# Side-chain replacements in a nanobody against an AraC family regulator

The target is an AraC family transcriptional regulator from Actinomycetes, possibly a single domain of it.

Target sequence: MENAIEQAVLRVVKSMHENLGEQLTINDMARTAMFSKFHFSRVFQRVTGLSPGRFLSAVRLQEAKRLLTTTSLTVTDISHMVGYSSVGTFSTRFTASVGLSPTKYRQLKSITPQISTETERASERDRPMTTIRGDISSPLKDQPIFAGLFPDRILEGKPIRYTILRRPGPFVLEDVPQGEWHLMAQSVAPGREDAVLHPAGSDEGLCIGRHGPISVRPGTDTKLAHLQLRPMRPLDPPVLLALRDLLDVPQLTH

Starting nanobody, numbered sequentially rather than by an antibody scheme: QVQLVETGGGLVQAGGSLRLSCVASGGTSSIYAIGWFRQAPGKERDFVAGIYWSRPGSYYQDSVKGRFTISRDNAKNTVYLQMNSLKPEDTAVYYCKASFESPPGGPPSASVWGRGTLVTVSS

Co-folded model of the target and the binder:
């Protein structure tokens, strides 16, 4: 990292990981970055794609995923350890971002579940819709790729559309509703499915990519997107959506 | 099996201080974290504070932040809860709990509780 601005944001991200259970205020983060708080928020969002608060929330939920699978801590213990005051708020945020409740996520740590998003796509047939097509390349030449459309620069929550490639290559996302989207993709090295549970920066166990924003408006028929995956970096938001079921050969019919 | 014994409870005036101790014995190398919980009369057991066993870090319920401090002495296998600026609402039986790492692919390990120590804060 040659940019002094990126190094300042990196110091804040490292501080988030080291102090995720503490009350980190915007003033604390701005002090760590050596910026005014207003300048800090703009710079942080430009570099990472998220506000400081949303990035910290993602760091907390990533650690919660790890604790759920590696310890006997209760959901209540974990919520407080990762900085939530309310177990209910924690559980709601976890489910929204990860796609499974904390209890169910723990139960499935030794099982590869199916993605359950099949029923909600049919509701959008009555509107003009765009196709997004192109190709995805990756350092992981023979590994599946999850690719989905998200409203923000983070792999969290339910994608509006997605596809799973058995290996890098061409893709199509059909019937894309109007809006502003980011095409987000992920691929995991063989045997490294746990890479999503740890802060980035070790090796090529987890590769990600982003293309966008993509503006989908009335009358648009086809958009082109080309995506090169790369190893995840510390300034990238954590991958929160539970994607382990990619390994159970999901059907590529949607 | 890990065993936990709490000491240091007693009667104290509002605004006063107490220090609780939780001494762990048995296979303590498997402990991931020690937590303090409290149960007031007629209420459910409530989280107070916790500390990692082998790495830095502690976490607190909001109502005790700034007043309570959790710490550990690994040479003595002991976790402390320093309670300052005590209020009558802090009156409860205080328990420590040990949580463990789960084996990969195995069932979750059960947590272990101490017997508790009574803290009474008079007005």
């Amino acid at each position: 990292m040659e940019n002094a601005i990126e190094q300042a944001v990196l110091r804040v991200v490292k501080s988030m990981h080291e102090n995720l259970g503490e009350q980190l205020t915007i003033n604390d983060m701005a002090r760590t970055a050596m910026f005014s708080k207003f300048h800090f928020s703009r710079v942080f969002q430009r570099v990472t794609g998220l506000s400081p608060g949303r990035f910290l929330s993602a760091v907390r939920l990533q650690e919660a995923k790890r604790l759920l699978t590696t310890t006997s801590l209760t959901v209540t213990d974990i919520s407080h350890m990762v900085g939530y005051s309310s177990v209910g708020t924690f559980s709601t945020r976890f489910t929204a971002s990860v796609g499974l409740s904390p209890t169910k996520y723990r139960q499935l740590k030794s099982i590869t579940p199916q993605i359950s998003t099949e029923t909600e796509r049919a509701s959008e047939r009555d509107r003009p819709m765009t196709t997004i097509r192109g190709d995805i390349s990756s350092p992981l030449k023979d590994q599946p790729i999850f690719a989905g459309l998200f409203p923000d620069r983070i792999l969290e929550g339910k994608p509006i559309r997605y596809t799973i490639l058995r290996r890098p290559g061409p893709f199509v996302l059909e019937d894309v509703p109007q809006g502003e989207w980011h095409l987000m993709a992920q691929s995991v090295a063989p045997g490294r499915e746990d890479a999503v549970l740890h802060p980035a920066g070790s090796d090529e166990g987890l590769c990600i990519g982003r293309h966008g924003p993509i503006s989908v408006r009335p009358g648009t028929d086809t958009k082109l997107a080309h995506l090169q995956l790369r190893p995840m970096r510390p300034l990238d938001p954590p991958v929160l959506l539970a994607l382990r079921d990619l390994l159970d050969v999901p059907q590529l019919t949607h | 099996q890990v065993q936990l014994v709490e000491t240091g409870g007693g009667l104290v005036q509002a605004g006063g201080s107490l220090r609780l101790s939780c001494v762990a014995s048995g296979g303590t190398s498997s402990i991931y974290a020690i937590g303090w919980f409290r149960q007031a009369p007629g209420k459910e057991r409530d989280f107070v504070a916790g500390i990692y066993w082998s790495r830095p870090g502690s976490y607190y319920q909001d109502s005790v932040k700034g007043r309570f401090t959790i710490s550990r002495d690994n040479a003595k296998n002991t976790v402390y809860l320093q309670m300052n600026s005590l209020k009558p609402e802090d009156t409860a039986v205080y328990y420590c709990k040990a949580s463990f790492e789960s084996p990969p692919g195995g069932p979750p390990s059960a947590s272990v509780w101490g017997r508790g120590t009574l803290v009474t804060v008079s007005s």

Nothing here has been measured: every structure and every effect on binding is a computed prediction.

## The middle of CDR3

Q: In the starting design, which is the first reference, the binder's Ser99 in CDR3 rests against target Leu73. What does Ser99→Ile do?

A: The replacement is predicted to be deleterious, and the variant cannot be placed reliably on the target. Isoleucine might seem a natural partner for leucine, but its branched side chain may need more room than this position offers.

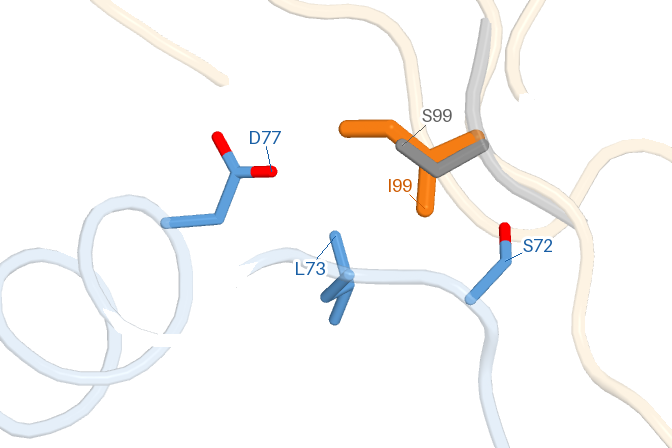
Ser99→Ile laid onto the earlier design's pose near target Ser72, Leu73 and Asp77, with the old side chain gray, the new one orange and target residues blue. In every panel, a dashed line is a polar contact in that particular model; the text counts only contacts that most of the models share.

Q: Next door, the binder's Phe100 hydrogen-bonds through its backbone to target Ser72. How does Phe100→Ile fare?

A: It ranks worse than the reference, and its binding position is uncertain. Backbone bonds do not require a particular side chain, but they do require a particular loop shape. Isoleucine branches close to the main chain and may disturb that shape.

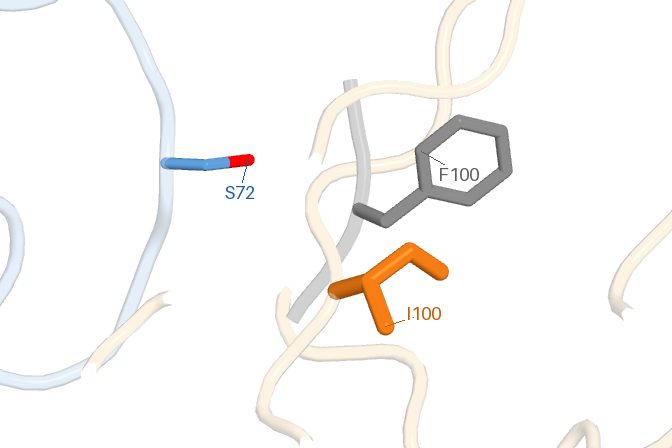
Phe100→Ile beside target Ser72.

Q: Farther along CDR3, the binder's Gly106 only grazes target Lys109. What follows from Gly106→Ser?

A: Predicted binding is greatly improved, and this variant becomes the reference. The new serine has no lasting contact with the target. The gains appear at the binder's Glu101, which now forms a salt bridge with target Arg66 and lies against Thr70 and Thr71. Serine allows fewer backbone conformations than glycine, so it may act indirectly by steadying the loop.

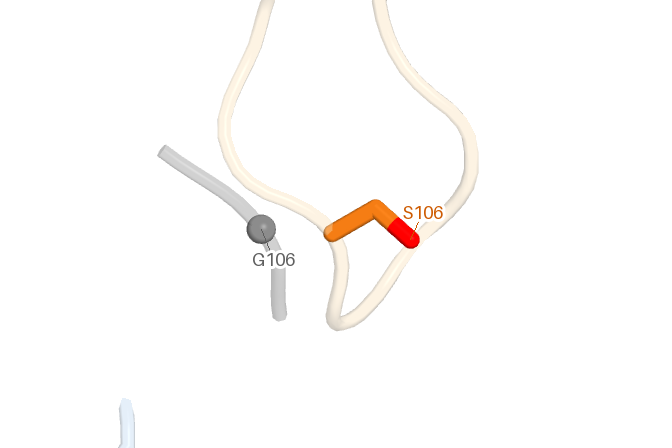
Gly106→Ser, with no target residue near enough to be drawn.

Q: With Ser106 in place, the binder's Ser99 still lies against target Leu73. What does Ser99→Ile do in this setting?

A: It is expected to reduce affinity sharply. The isoleucine touches target Thr71 and Leu73, but the binder's Tyr32 in CDR1 loses both, while gaining a hydrogen bond to target Glu63. The backbone-to-backbone bond between binder Phe100 and target Ser72 also disappears. The larger side chain seems to make its contacts at its neighbors' expense.

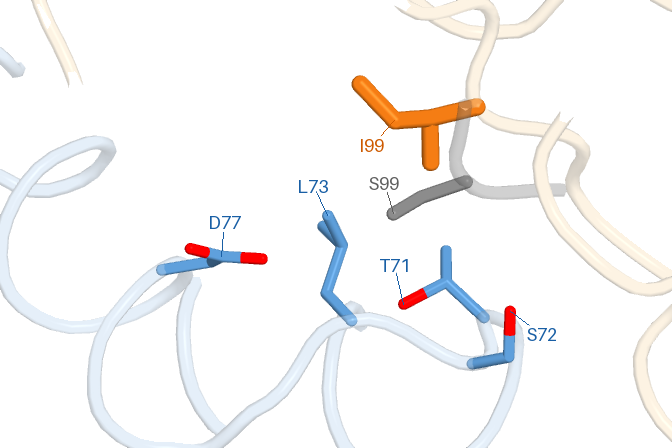
Ser99→Ile among target Thr71, Ser72, Leu73 and Asp77.

## CDR2 and the flanks of CDR3

Q: The binder's Tyr52 in CDR2 contacts target Met81, its Ser99 contacts Leu73, and its Ser102 pairs backbone to backbone with Thr70. What comes of Tyr52→Phe + Ser99→Ile + Ser102→Gly?

A: The combination ranks far worse, and no dependable arrangement of the complex emerges. Ile99 is predicted to be harmful by itself and could account for the result. The variant therefore says little about removing the Tyr52 hydroxyl or making position 102 more flexible.

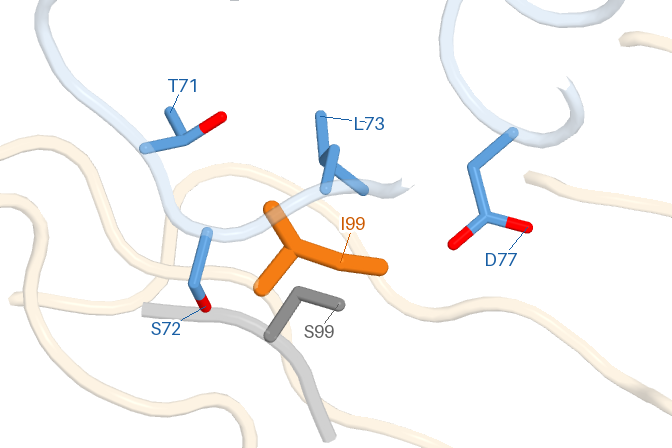
Ser99→Ile, one of this variant's replacements, with target Thr71, Ser72, Leu73 and Asp77.

Q: The backbone of the binder's Ser109, in CDR3, hydrogen-bonds to target Ser72. What is the effect of Ser109→Thr?

A: The replacement is predicted to be neutral, and the reference stays as it is. Threonine keeps the same bond. Because the main chain makes this contact, an extra methyl group plausibly matters little.

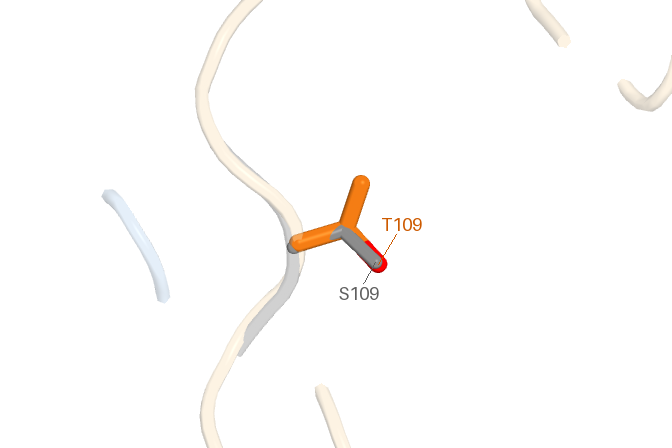
Ser109→Thr, with no target residue within drawing range.

Q: Near the end of CDR3, the binder's Ser111 hydrogen-bonds to both the side chain and the backbone of target Ser72. How does Ser111→Asp compare?

A: Predicted binding is reduced. The aspartate gives up those bonds and sits near target Asp77, where the like charges probably repel. The binder's Phe100 also loses its bonds to Ser72, and its Tyr32 leaves Thr71.

Some contacts are gained: binder Tyr32 hydrogen-bonds to target Glu63, binder Arg55 forms a salt bridge with that same glutamate, and binder Tyr52 bonds to the backbone of target Met81. They apparently do not make up for the disruption around Ser72.

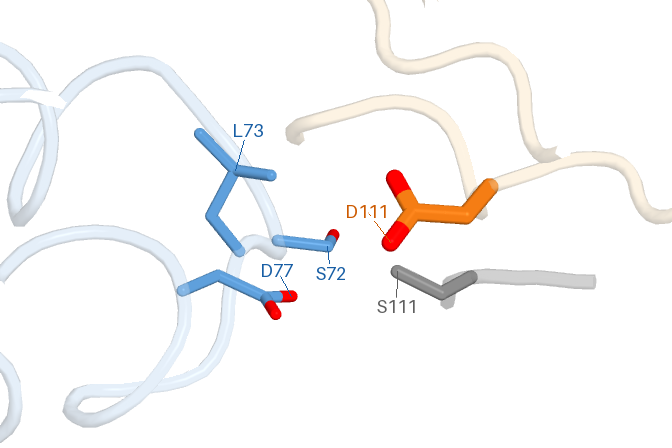
Ser111→Asp with target Ser72, Leu73 and Asp77.

## CDR3 along target Arg66 to Ser72

Q: The binder's Glu101 forms a salt bridge with target Arg66 and lies against Thr70 and Thr71. What happens with Glu101→Arg?

A: The replacement is predicted to be strongly deleterious, leaving the binder's placement unresolved. Arginine would bring a positive charge toward target Arg66 and put a longer side chain beside the threonines. Either charge or size could be responsible.

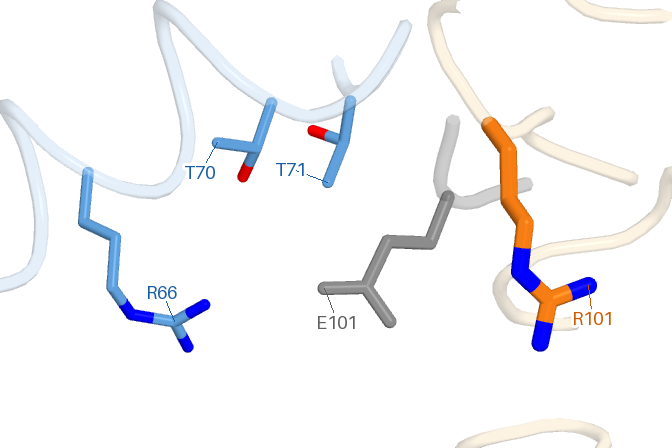
Glu101→Arg with target Arg66, Thr70 and Thr71.

Q: What about Glu101→Tyr, which puts an uncharged ring at the same site by target Arg66, Thr70 and Thr71?

A: This variant also ranks far worse and has no well-defined binding mode. Charge repulsion cannot be the cause here. Tyrosine and arginine are both bulky and both remove the salt bridge, so these variants alone cannot separate crowding from the loss of that bond.

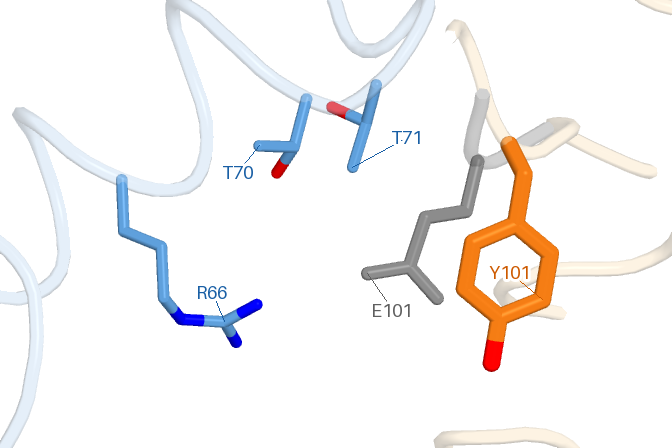
Glu101→Tyr with target Arg66, Thr70 and Thr71.

Q: The binder's Pro108 in CDR3 sits against target Thr71 and Ser72. What does Pro108→Lys bring?

A: A large drop in affinity is expected, and the complex is no longer predicted with confidence. Proline restrains the backbone and offers a compact nonpolar surface. A long, flexible lysine supplies neither, and its charge may be unwelcome with target Lys109 nearby.

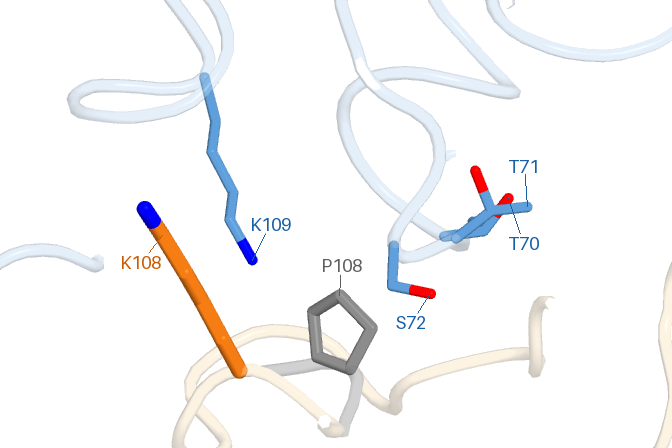
Pro108→Lys near target Thr70, Thr71, Ser72 and Lys109.

## CDR2 and CDR3 across the binding face

Q: The binder's Ser54 in CDR2 has no persistent target contact, while its Ser102 and Ser109 use their backbones to bond to target Thr70 and Ser72, respectively. What is the result of Ser54→Asn + Ser102→Gly + Ser109→Gly?

A: Together they are predicted to be beneficial, and all three are carried into the new reference. The binder shifts on the target. Asn54 still has no stable contact, while Gly102 and Gly109 both hydrogen-bond through their backbones to target Ser72.

In the new pose, binder Ser99 hydrogen-bonds to target Asp77, and the framework residues Phe37 and Lys65 reach target His80 and Gln23, respectively. Binder Tyr32 loses its hydrogen bond to target Arg66 and its contacts with Leu67 and Thr71. The glycines may let CDR3 settle differently around Ser72, but no single replacement can be given the credit.

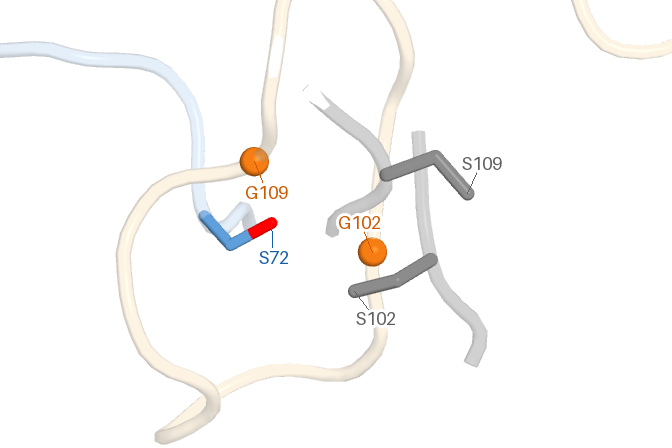
Ser102→Gly and Ser109→Gly around target Ser72, with the old binder laid onto the new pose.

Q: The binder's Tyr59 in CDR2 now lies across target Gly21, His80 and Met81. Its Phe100 just brushes Ser72 and Leu73, and its Gly109 pairs with the Ser72 backbone. How does Tyr59→Asn + Phe100→Val + Gly109→Glu perform?

A: Predicted binding is greatly reduced, with no trustworthy placement of the binder. Asparagine lacks the broad surface of tyrosine, valine branches close to the CDR3 backbone, and glutamate adds bulk and charge where there was no side chain. Any of these could contribute.

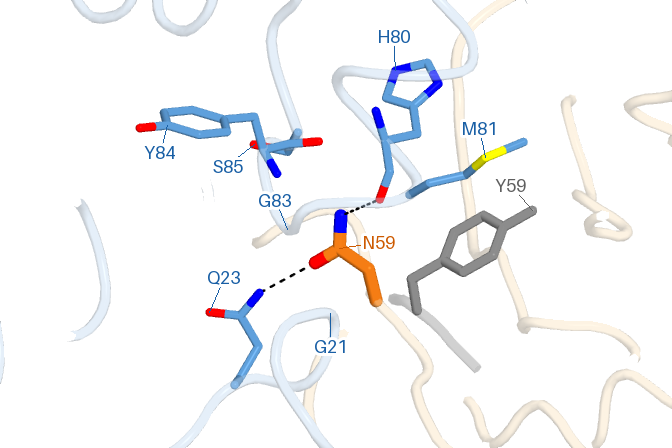
Tyr59→Asn with target Gly21, Gln23, His80, Met81, Gly83, Tyr84 and Ser85.

Q: What does Tyr59→Ile do alone, at the binder's contact with target Gly21, His80 and Met81?

A: It is predicted to be very harmful, and the binding position becomes uncertain. This variant isolates position 59 and suggests that hydrophobicity is not enough. Tyrosine's long, flat side chain can probably span these target residues in a way that isoleucine cannot.

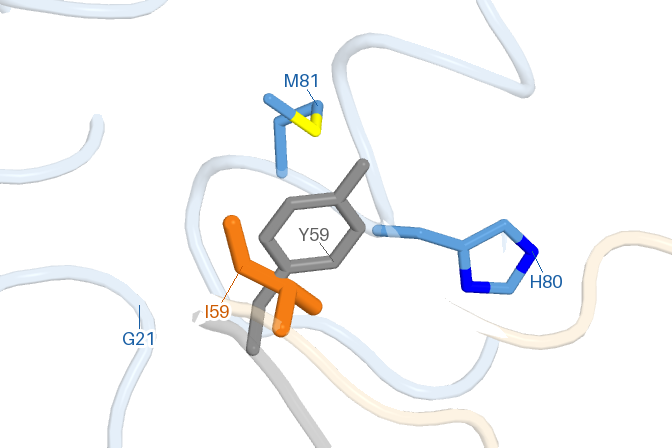
Tyr59→Ile facing target Gly21, His80 and Met81.

Q: The binder's Ser58 in CDR2 hydrogen-bonds to target Glu22, its Tyr59 covers Gly21, His80 and Met81, and its Ser106 lightly touches Ser72. Where does Ser58→Lys + Tyr59→His + Ser106→Glu rank?

A: It ranks far worse, and the prediction does not settle on a clear complex. Lysine could in principle pair with Glu22, and histidine keeps a ring, though a smaller and more polar one. The result is consistent with a need for tyrosine at 59, but the other replacements may share the blame.

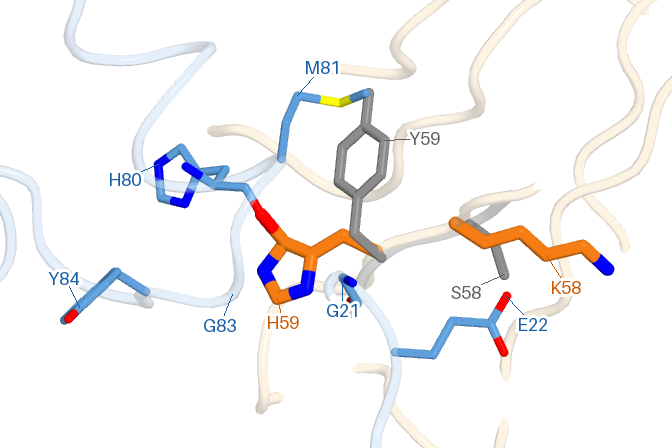
Tyr59→His and Ser58→Lys with target Gly21, Glu22, His80, Met81, Gly83 and Tyr84.

## CDR3 beside target Thr71

Q: In the shifted pose, the binder's Glu101 touches target Thr71 and no longer has its salt bridge to Arg66. What does Glu101→Ala do?

A: The replacement is expected to enhance affinity, and it is kept. Alanine nestles against target Thr71 and Leu73, and the neighboring binder Gly102 gains a backbone-to-backbone bond with Ser72. With no salt bridge to lose, a small nonpolar side chain probably lets the loop lie closer. That fits crowding as a reason for the arginine and tyrosine results, although those variants start from the earlier pose.

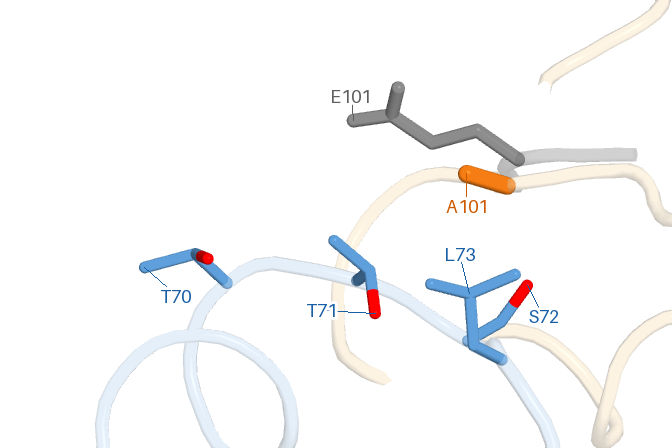
Glu101→Ala with target Thr70, Thr71, Ser72 and Leu73.

## The whole interface

The best design overall carries Ser54→Asn + Glu101→Ala + Ser102→Gly + Gly106→Ser + Ser109→Gly. It ranks far better than the starting nanobody, and its interface is predicted with confidence.

Final sequence: QVQLVETGGGLVQAGGSLRLSCVASGGTSSIYAIGWFRQAPGKERDFVAGIYWNRPGSYYQDSVKGRFTISRDNAKNTVYLQMNSLKPEDTAVYYCKASFAGPPGSPPGASVWGRGTLVTVSS

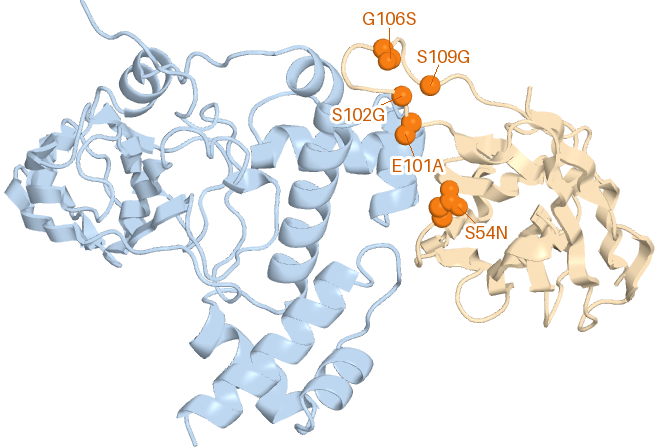
The final complex, with the target pale blue, the binder pale orange and the side chains that differ from the start as orange spheres.

Around target Thr71, Ser72 and Leu73, the predictions favor a CDR3 with small side chains and a backbone able to bond to Ser72. Binder Ala101 fits here, as do Gly102 and Gly109, though the glycines' benefit is seen only in combination with Asn54. Ser106 seems to help through loop shape, and the predictions favor keeping Phe100 and Pro108.

On the target helix bearing Asp77, His80 and Met81, they favor polar partners for the acid and aromatic cover for the other two. Binder Lys97 forms a salt bridge with Asp77, and Ser99 hydrogen-bonds to it. Binder Phe37, Phe47 and Tyr59 meet His80, while Tyr32, Tyr52 and Tyr59 meet Met81. Of these aromatic residues, only Tyr59 is tested alone, and the predictions strongly favor it over isoleucine.

They disfavor isoleucine at binder positions 99 and 100, bulky side chains at 101, lysine at 108, a negative charge at 111 near target Asp77, and giving up the tyrosine at 59.